# Changing a minibinder against 7-cyano-7-deazaguanine synthase

How does a small protein hold a surface that is part greasy helix and part open loop? This site on bacterial 7-cyano-7-deazaguanine synthase presents nonpolar side chains to cover, charges to pair, and exposed backbone that needs hydrogen-bond partners once water is displaced.

Target: MKAVILLSGGLDSSTILYKAKADGCECHAISFDYQQRHRQELQSALTVAKKAAIAKHQVVNFDLRQWGGSALTDDAIDLPQQRSLDEMSQNIPVTYVPARNTIFLSFALGYAEAIAAERVYIGVNALDYSGYPDCRPDYIEAMQEVFRLGTKQGREGQPIKIVAPLINLKKTEIIQLGNELGVPWELTWSCYAGNDVACGVCDSCRLRLAAFAELGLVDPLVYA

Starting binder: GKNKRPLAMIKLTGKDPEEEVKQAIEKLEEYKKYYEKKGIKFKIPSKEELLKVVKQARKADDKDNMLLVVRNGKLYLEKKPKQ

The 83-residue binder sets its strands against the target helix bearing L209, A210, A213 and E214. Its first helix follows the target's C-terminal loop, from G216 to Y223. All structures and binding effects here come from prediction, not from laboratory experiments. Each mutant is compared with the parent sequence, the best design up to that point.

## Y31Q

What happens when a tyrosine in the binder's first helix becomes glutamine? The mutant is expected to be a stronger binder and becomes the parent sequence. Y31 rested against the target's V218. Q31 keeps that contact and adds a hydrogen bond to the backbone of D219, suggesting that a flexible amide suits this exposed loop.

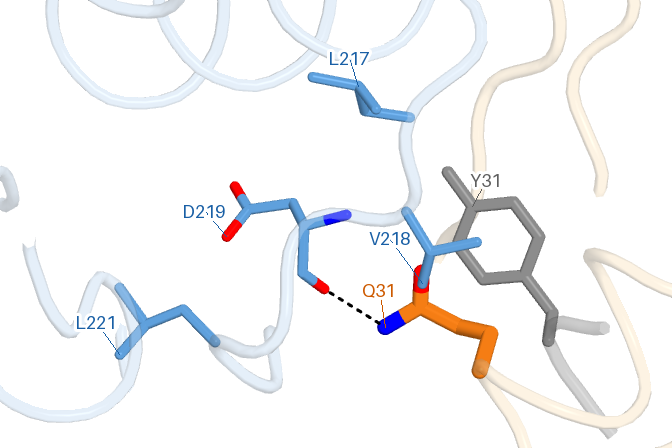
Y31Q beside target V218 and D219, with the old side chain gray, the new one orange and target residues blue. In every panel, a dashed line is a polar contact in that particular model; the text counts only contacts that most of the models share.

## L7A/E30T/Y35V

How do three smaller side chains fare? They rank far lower, with no reliable pose predicted. Binder L7 had touched target G200, L209 and Y223, while E30 lay against V218. Y35 had contacted V222 and hydrogen-bonded to the Y223 backbone. Lost packing is a plausible cause, though no single change can be blamed.

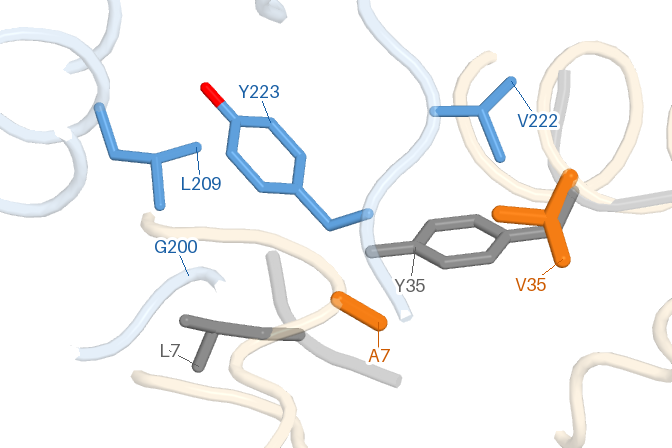
L7A and Y35V with target G200, L209, V222 and Y223.

## I40R

What does arginine do in place of a loop isoleucine? It ranks higher and is carried forward. I40 had no consistent target contact, and R40 only grazes V197 and V222. Binder R5 and P6 gain contacts while K4 and L7 lose some, so the benefit may be indirect.

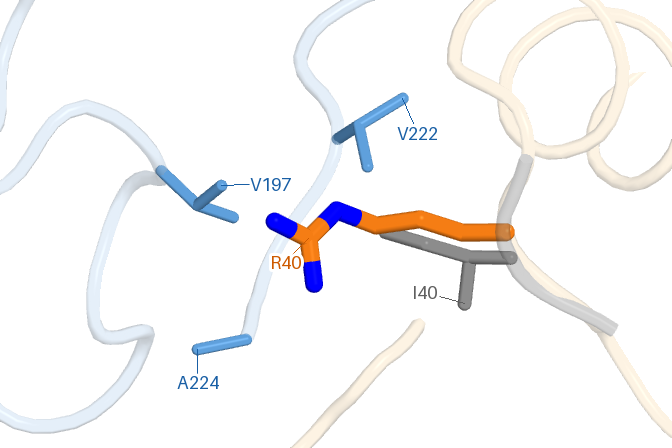
I40R near target V197, V222 and A224.

## M9Y/Y34V/K80I

How does this mix of strand, helix and loop changes compare? It ranks about level, and the parent sequence stays. Y9 covers target L209 and A210 as methionine did. V34 keeps P220 but loses V218, and I80 touches E214 without lysine's salt bridge. New contacts elsewhere, including a hydrogen bond from binder K27 to the target's G216 backbone, may offset the losses.

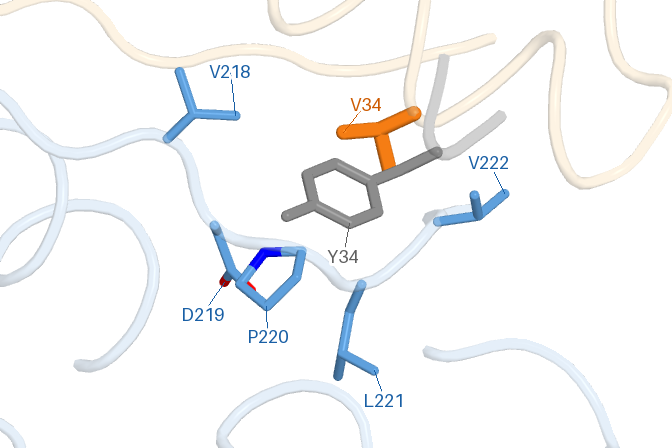
Y34V beside target V218, P220 and V222.

## P6T/E78D/K82E

What follows from a threonine and two acidic replacements? The mutant is expected to be a weaker binder. T6 gives up proline's contacts with target G200 and L209, while D78 preserves the salt bridge to R206. E82 puts a negative charge near the target's D86. Repulsion there could contribute, but it is not tested alone.

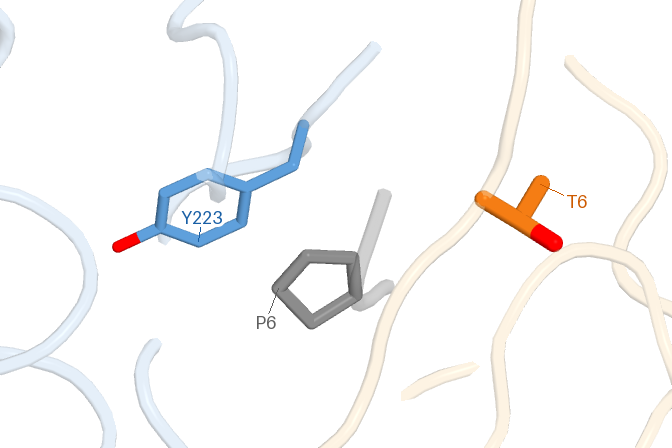
P6T near target Y223, with the old binder overlaid on the new pose.

## M9Y

What does tyrosine at binder position 9 do by itself? The ranking is essentially unchanged, and methionine stays. Both residues lie against target L209 and A210, so this patch appears to accept an aromatic ring without rewarding it.

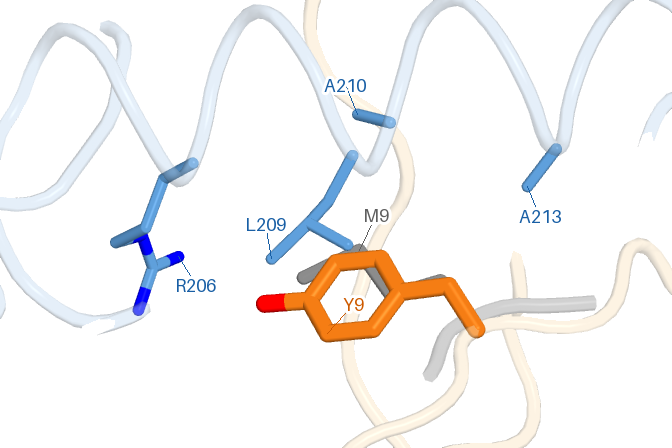
M9Y facing target R206, L209, A210 and A213.

## K63Y

How about exchanging a loop lysine for tyrosine? This mutant ranks lower. Neither residue makes lasting contact with the target, and binder R40 even gains a hydrogen bond to the target's Y223 backbone. The contacts do not explain the drop.

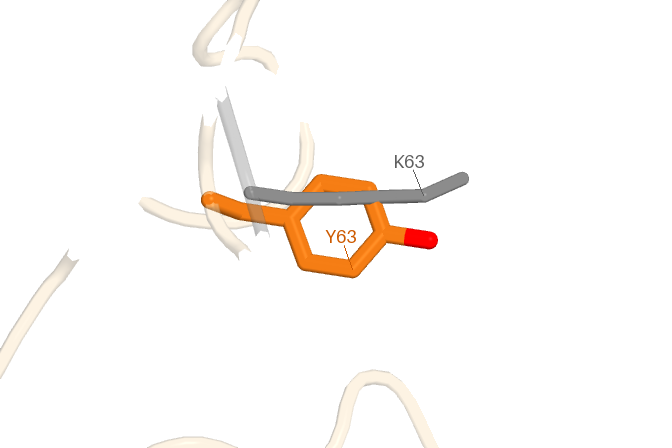
K63Y, with no target residue close enough to draw.

## Y35F

What comes of removing a hydroxyl from the binder's first helix? The mutant is expected to be a far weaker binder, and its placement becomes uncertain. Y35 lay against target V222 and Y223 and hydrogen-bonded to the Y223 backbone. Phenylalanine keeps the ring but cannot make that bond, which points to the hydroxyl as an anchor.

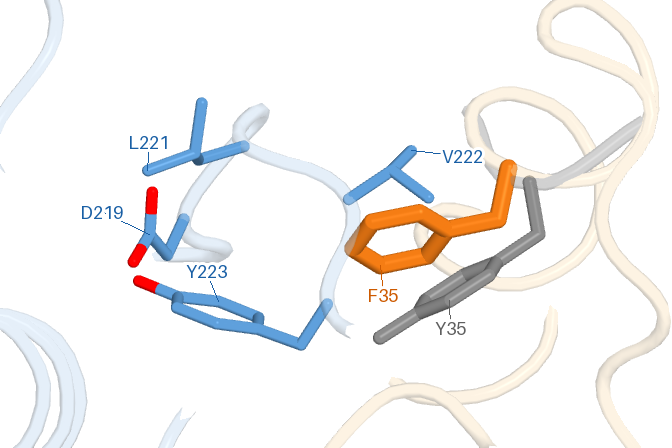
Y35F with target D219, V222 and Y223, the mutant overlaid on the earlier pose.

## L7G

What if a leucine in the first strand becomes glycine? The design ranks far lower. L7 nestled against the target's Y223, which G7 scarcely reaches. Glycine removes the nonpolar surface and may also loosen the strand.

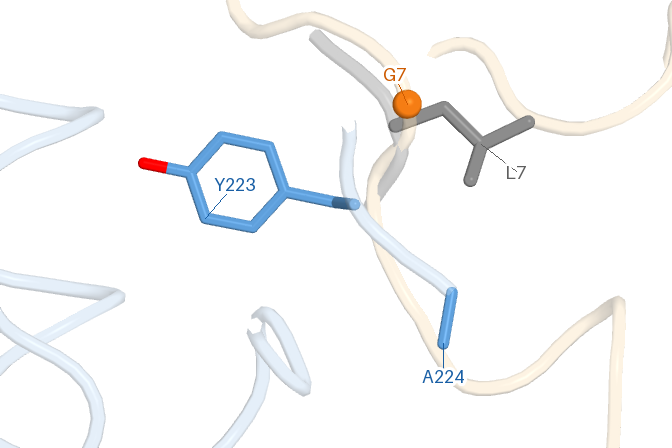
L7G beside target Y223 and A224.

## P6L/Y34T/Y35V

How do a loop leucine and two branched helix residues perform? They rank much lower. L6 retains proline's contacts with target G200 and L209, but T34 and V35 only brush the C-terminal loop. The hydrogen bonds from binder positions 31 and 35 both disappear. This fits the Y35F result, although the changes cannot be separated.

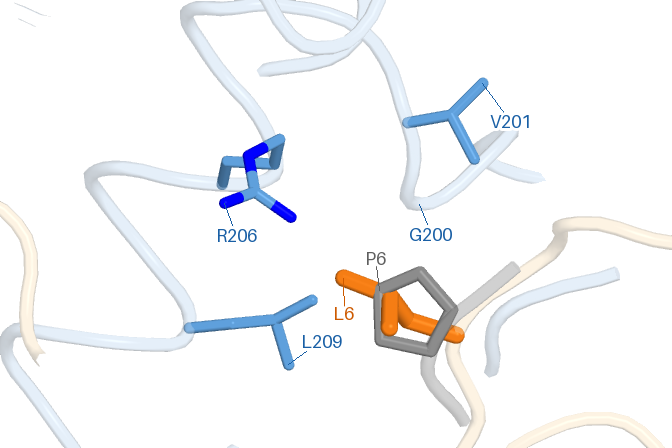
P6L with target G200, V201, R206 and L209.

## P81L

What happens when leucine replaces a proline near the binder's end? A far weaker binder is expected, and no dependable pose emerges. P81 sat against target L85 and A210. Its compact, rigid ring may fit that spot, or shape the tail, in a way leucine cannot.

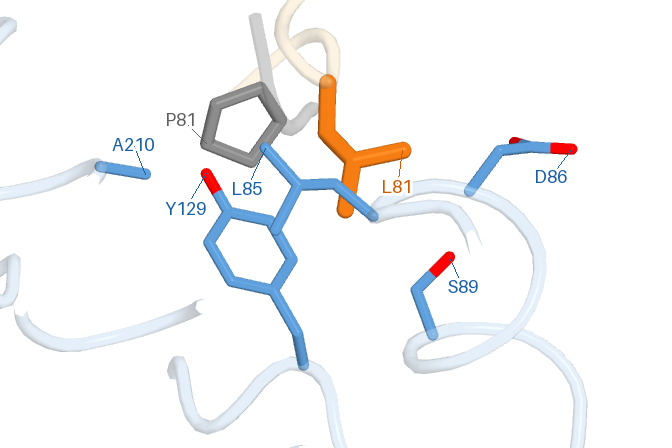
P81L among target L85, D86, S89, Y129 and A210.

## L67Y

How does tyrosine fare in the binder's second strand? It ranks far lower, leaving the complex poorly defined. L67 touched the target's A210. Such a small residue lets the binder approach the helix closely, probably leaving too little room for a ring here.

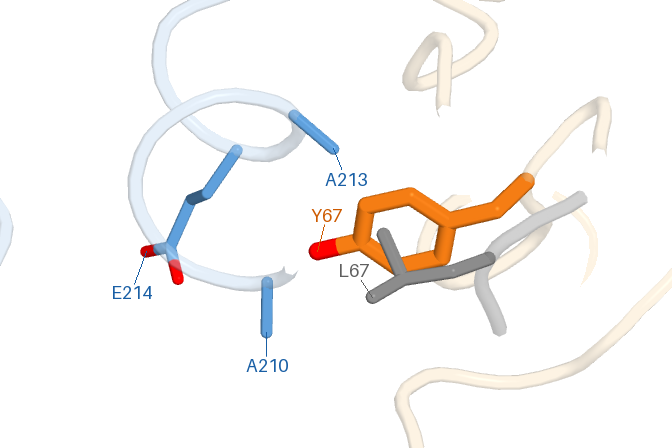
L67Y facing target A210, A213 and E214.

## K11M/K27R/R40E

What results from changing three basic residues together? The mutant ranks far lower and has no trustworthy pose. Methionine cannot form K11's salt bridge to target E214. K27 had contacted G216 and V218, and E40 reverses the charge near V197 and V222. The missing bridge is one candidate cause among several.

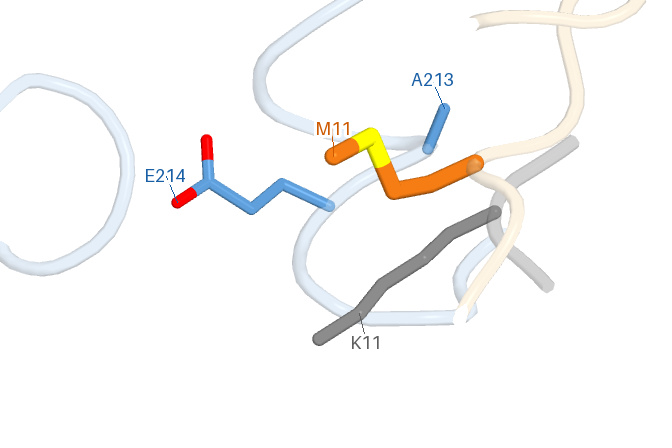
K11M beside target A213 and E214.

## M9W

What does tryptophan do at binder position 9? It is expected to make a much weaker binder. W9 keeps methionine's contacts with target L209 and A210 and also reaches R206. Since tyrosine is tolerated, the larger double ring may exceed the available space. Touching more residues need not mean fitting better.

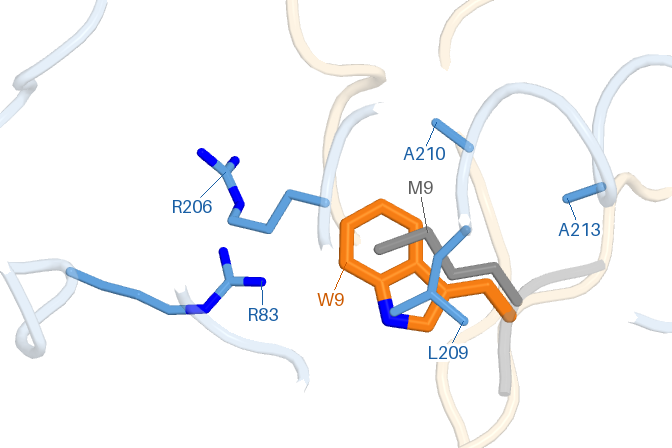
M9W with target R206, L209, A210 and A213.

## P6Y

How does tyrosine compare with proline in the binder's opening loop? The two rank about the same, so P6 stays. Y6 leaves target G200 and L209 and only skims Y223 and A224. Proline's contacts therefore look dispensable, making them a less likely cause of the P6T/E78D/K82E result.

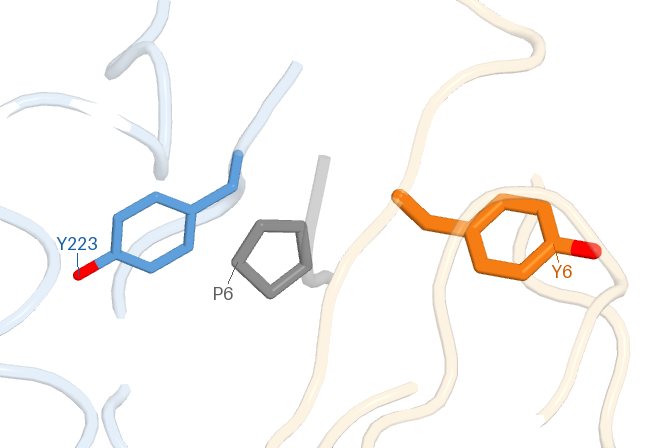
P6Y near target Y223, with the old binder overlaid on the new pose.

## M9L/K22E/K38R

What comes of a strand leucine with two helix changes? The mutant ranks higher and becomes the parent sequence. L9 keeps target L209 and trades A210 for A213, which binder K11 now touches too, while binder L67 leaves A210. R38 lies against V222 as lysine did, and position 22 stays clear of the target. A better fit along the target helix is plausible, but no change is isolated.

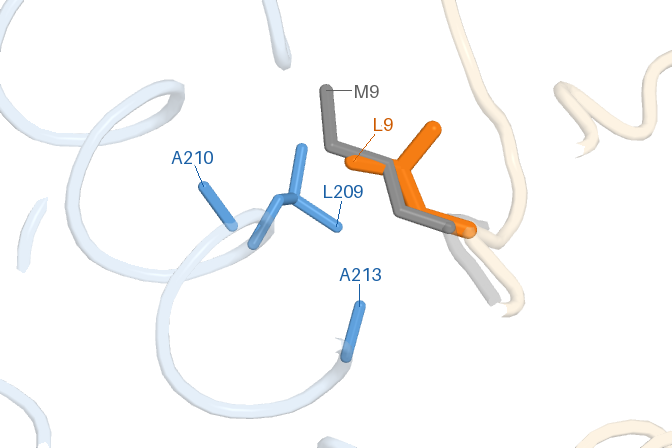
M9L facing target L209, A210 and A213.

## K80I

What does isoleucine at binder position 80 do alone? The mutant is expected to be a far weaker binder. K80's salt bridge to target E214 is lost, and I80 hardly meets the glutamate. The same change caused no net loss within M9Y/Y34V/K80I, so its cost seems to depend on the accompanying changes or on the parent sequence.

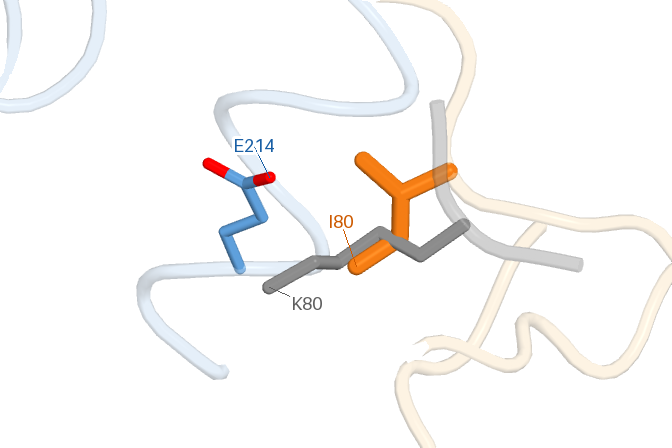
K80I beside target E214.

## The resulting design

The best design carries Y31Q, I40R and M9L/K22E/K38R. It ranks far higher than the start, and its interface is predicted with confidence.

Final binder: GKNKRPLALIKLTGKDPEEEVEQAIEKLEEQKKYYEKRGRKFKIPSKEELLKVVKQARKADDKDNMLLVVRNGKLYLEKKPKQ

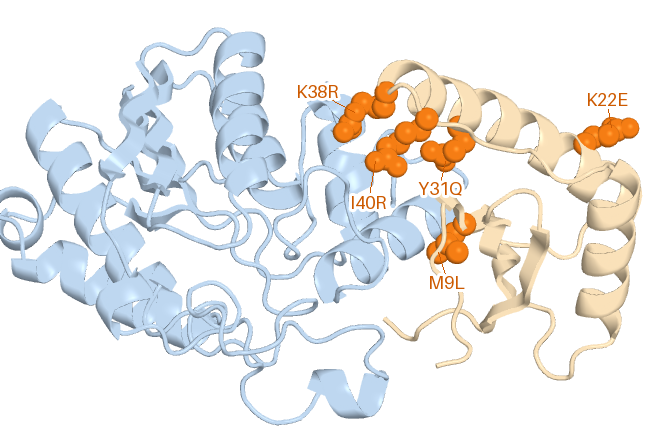
The final complex, with the target pale blue, the binder pale orange and the changed side chains as orange spheres.

## What this target wants

Along the target's C-terminal loop, the predictions favor side chains that both pack and hydrogen-bond to backbone: binder Q31 for D219 and Y35 for Y223. Binder L7 supplies nonpolar contact with Y223, while K27, E30, Y34 and R38 cover the stretch from G216 to V222. Arginine is preferred to isoleucine at position 40.

Against the target helix, they favor a moderately sized hydrophobic residue at binder position 9, facing L209 and A213, with K11 and K80 pairing with E214. L67 and P81 are worth keeping even though neither makes steady contact in the final model.

They disfavor removing Y35's hydroxyl, stripping L7's side chain, adding tryptophan at 9 or tyrosine at 63 or 67, and leaving E214 without both of its lysine partners.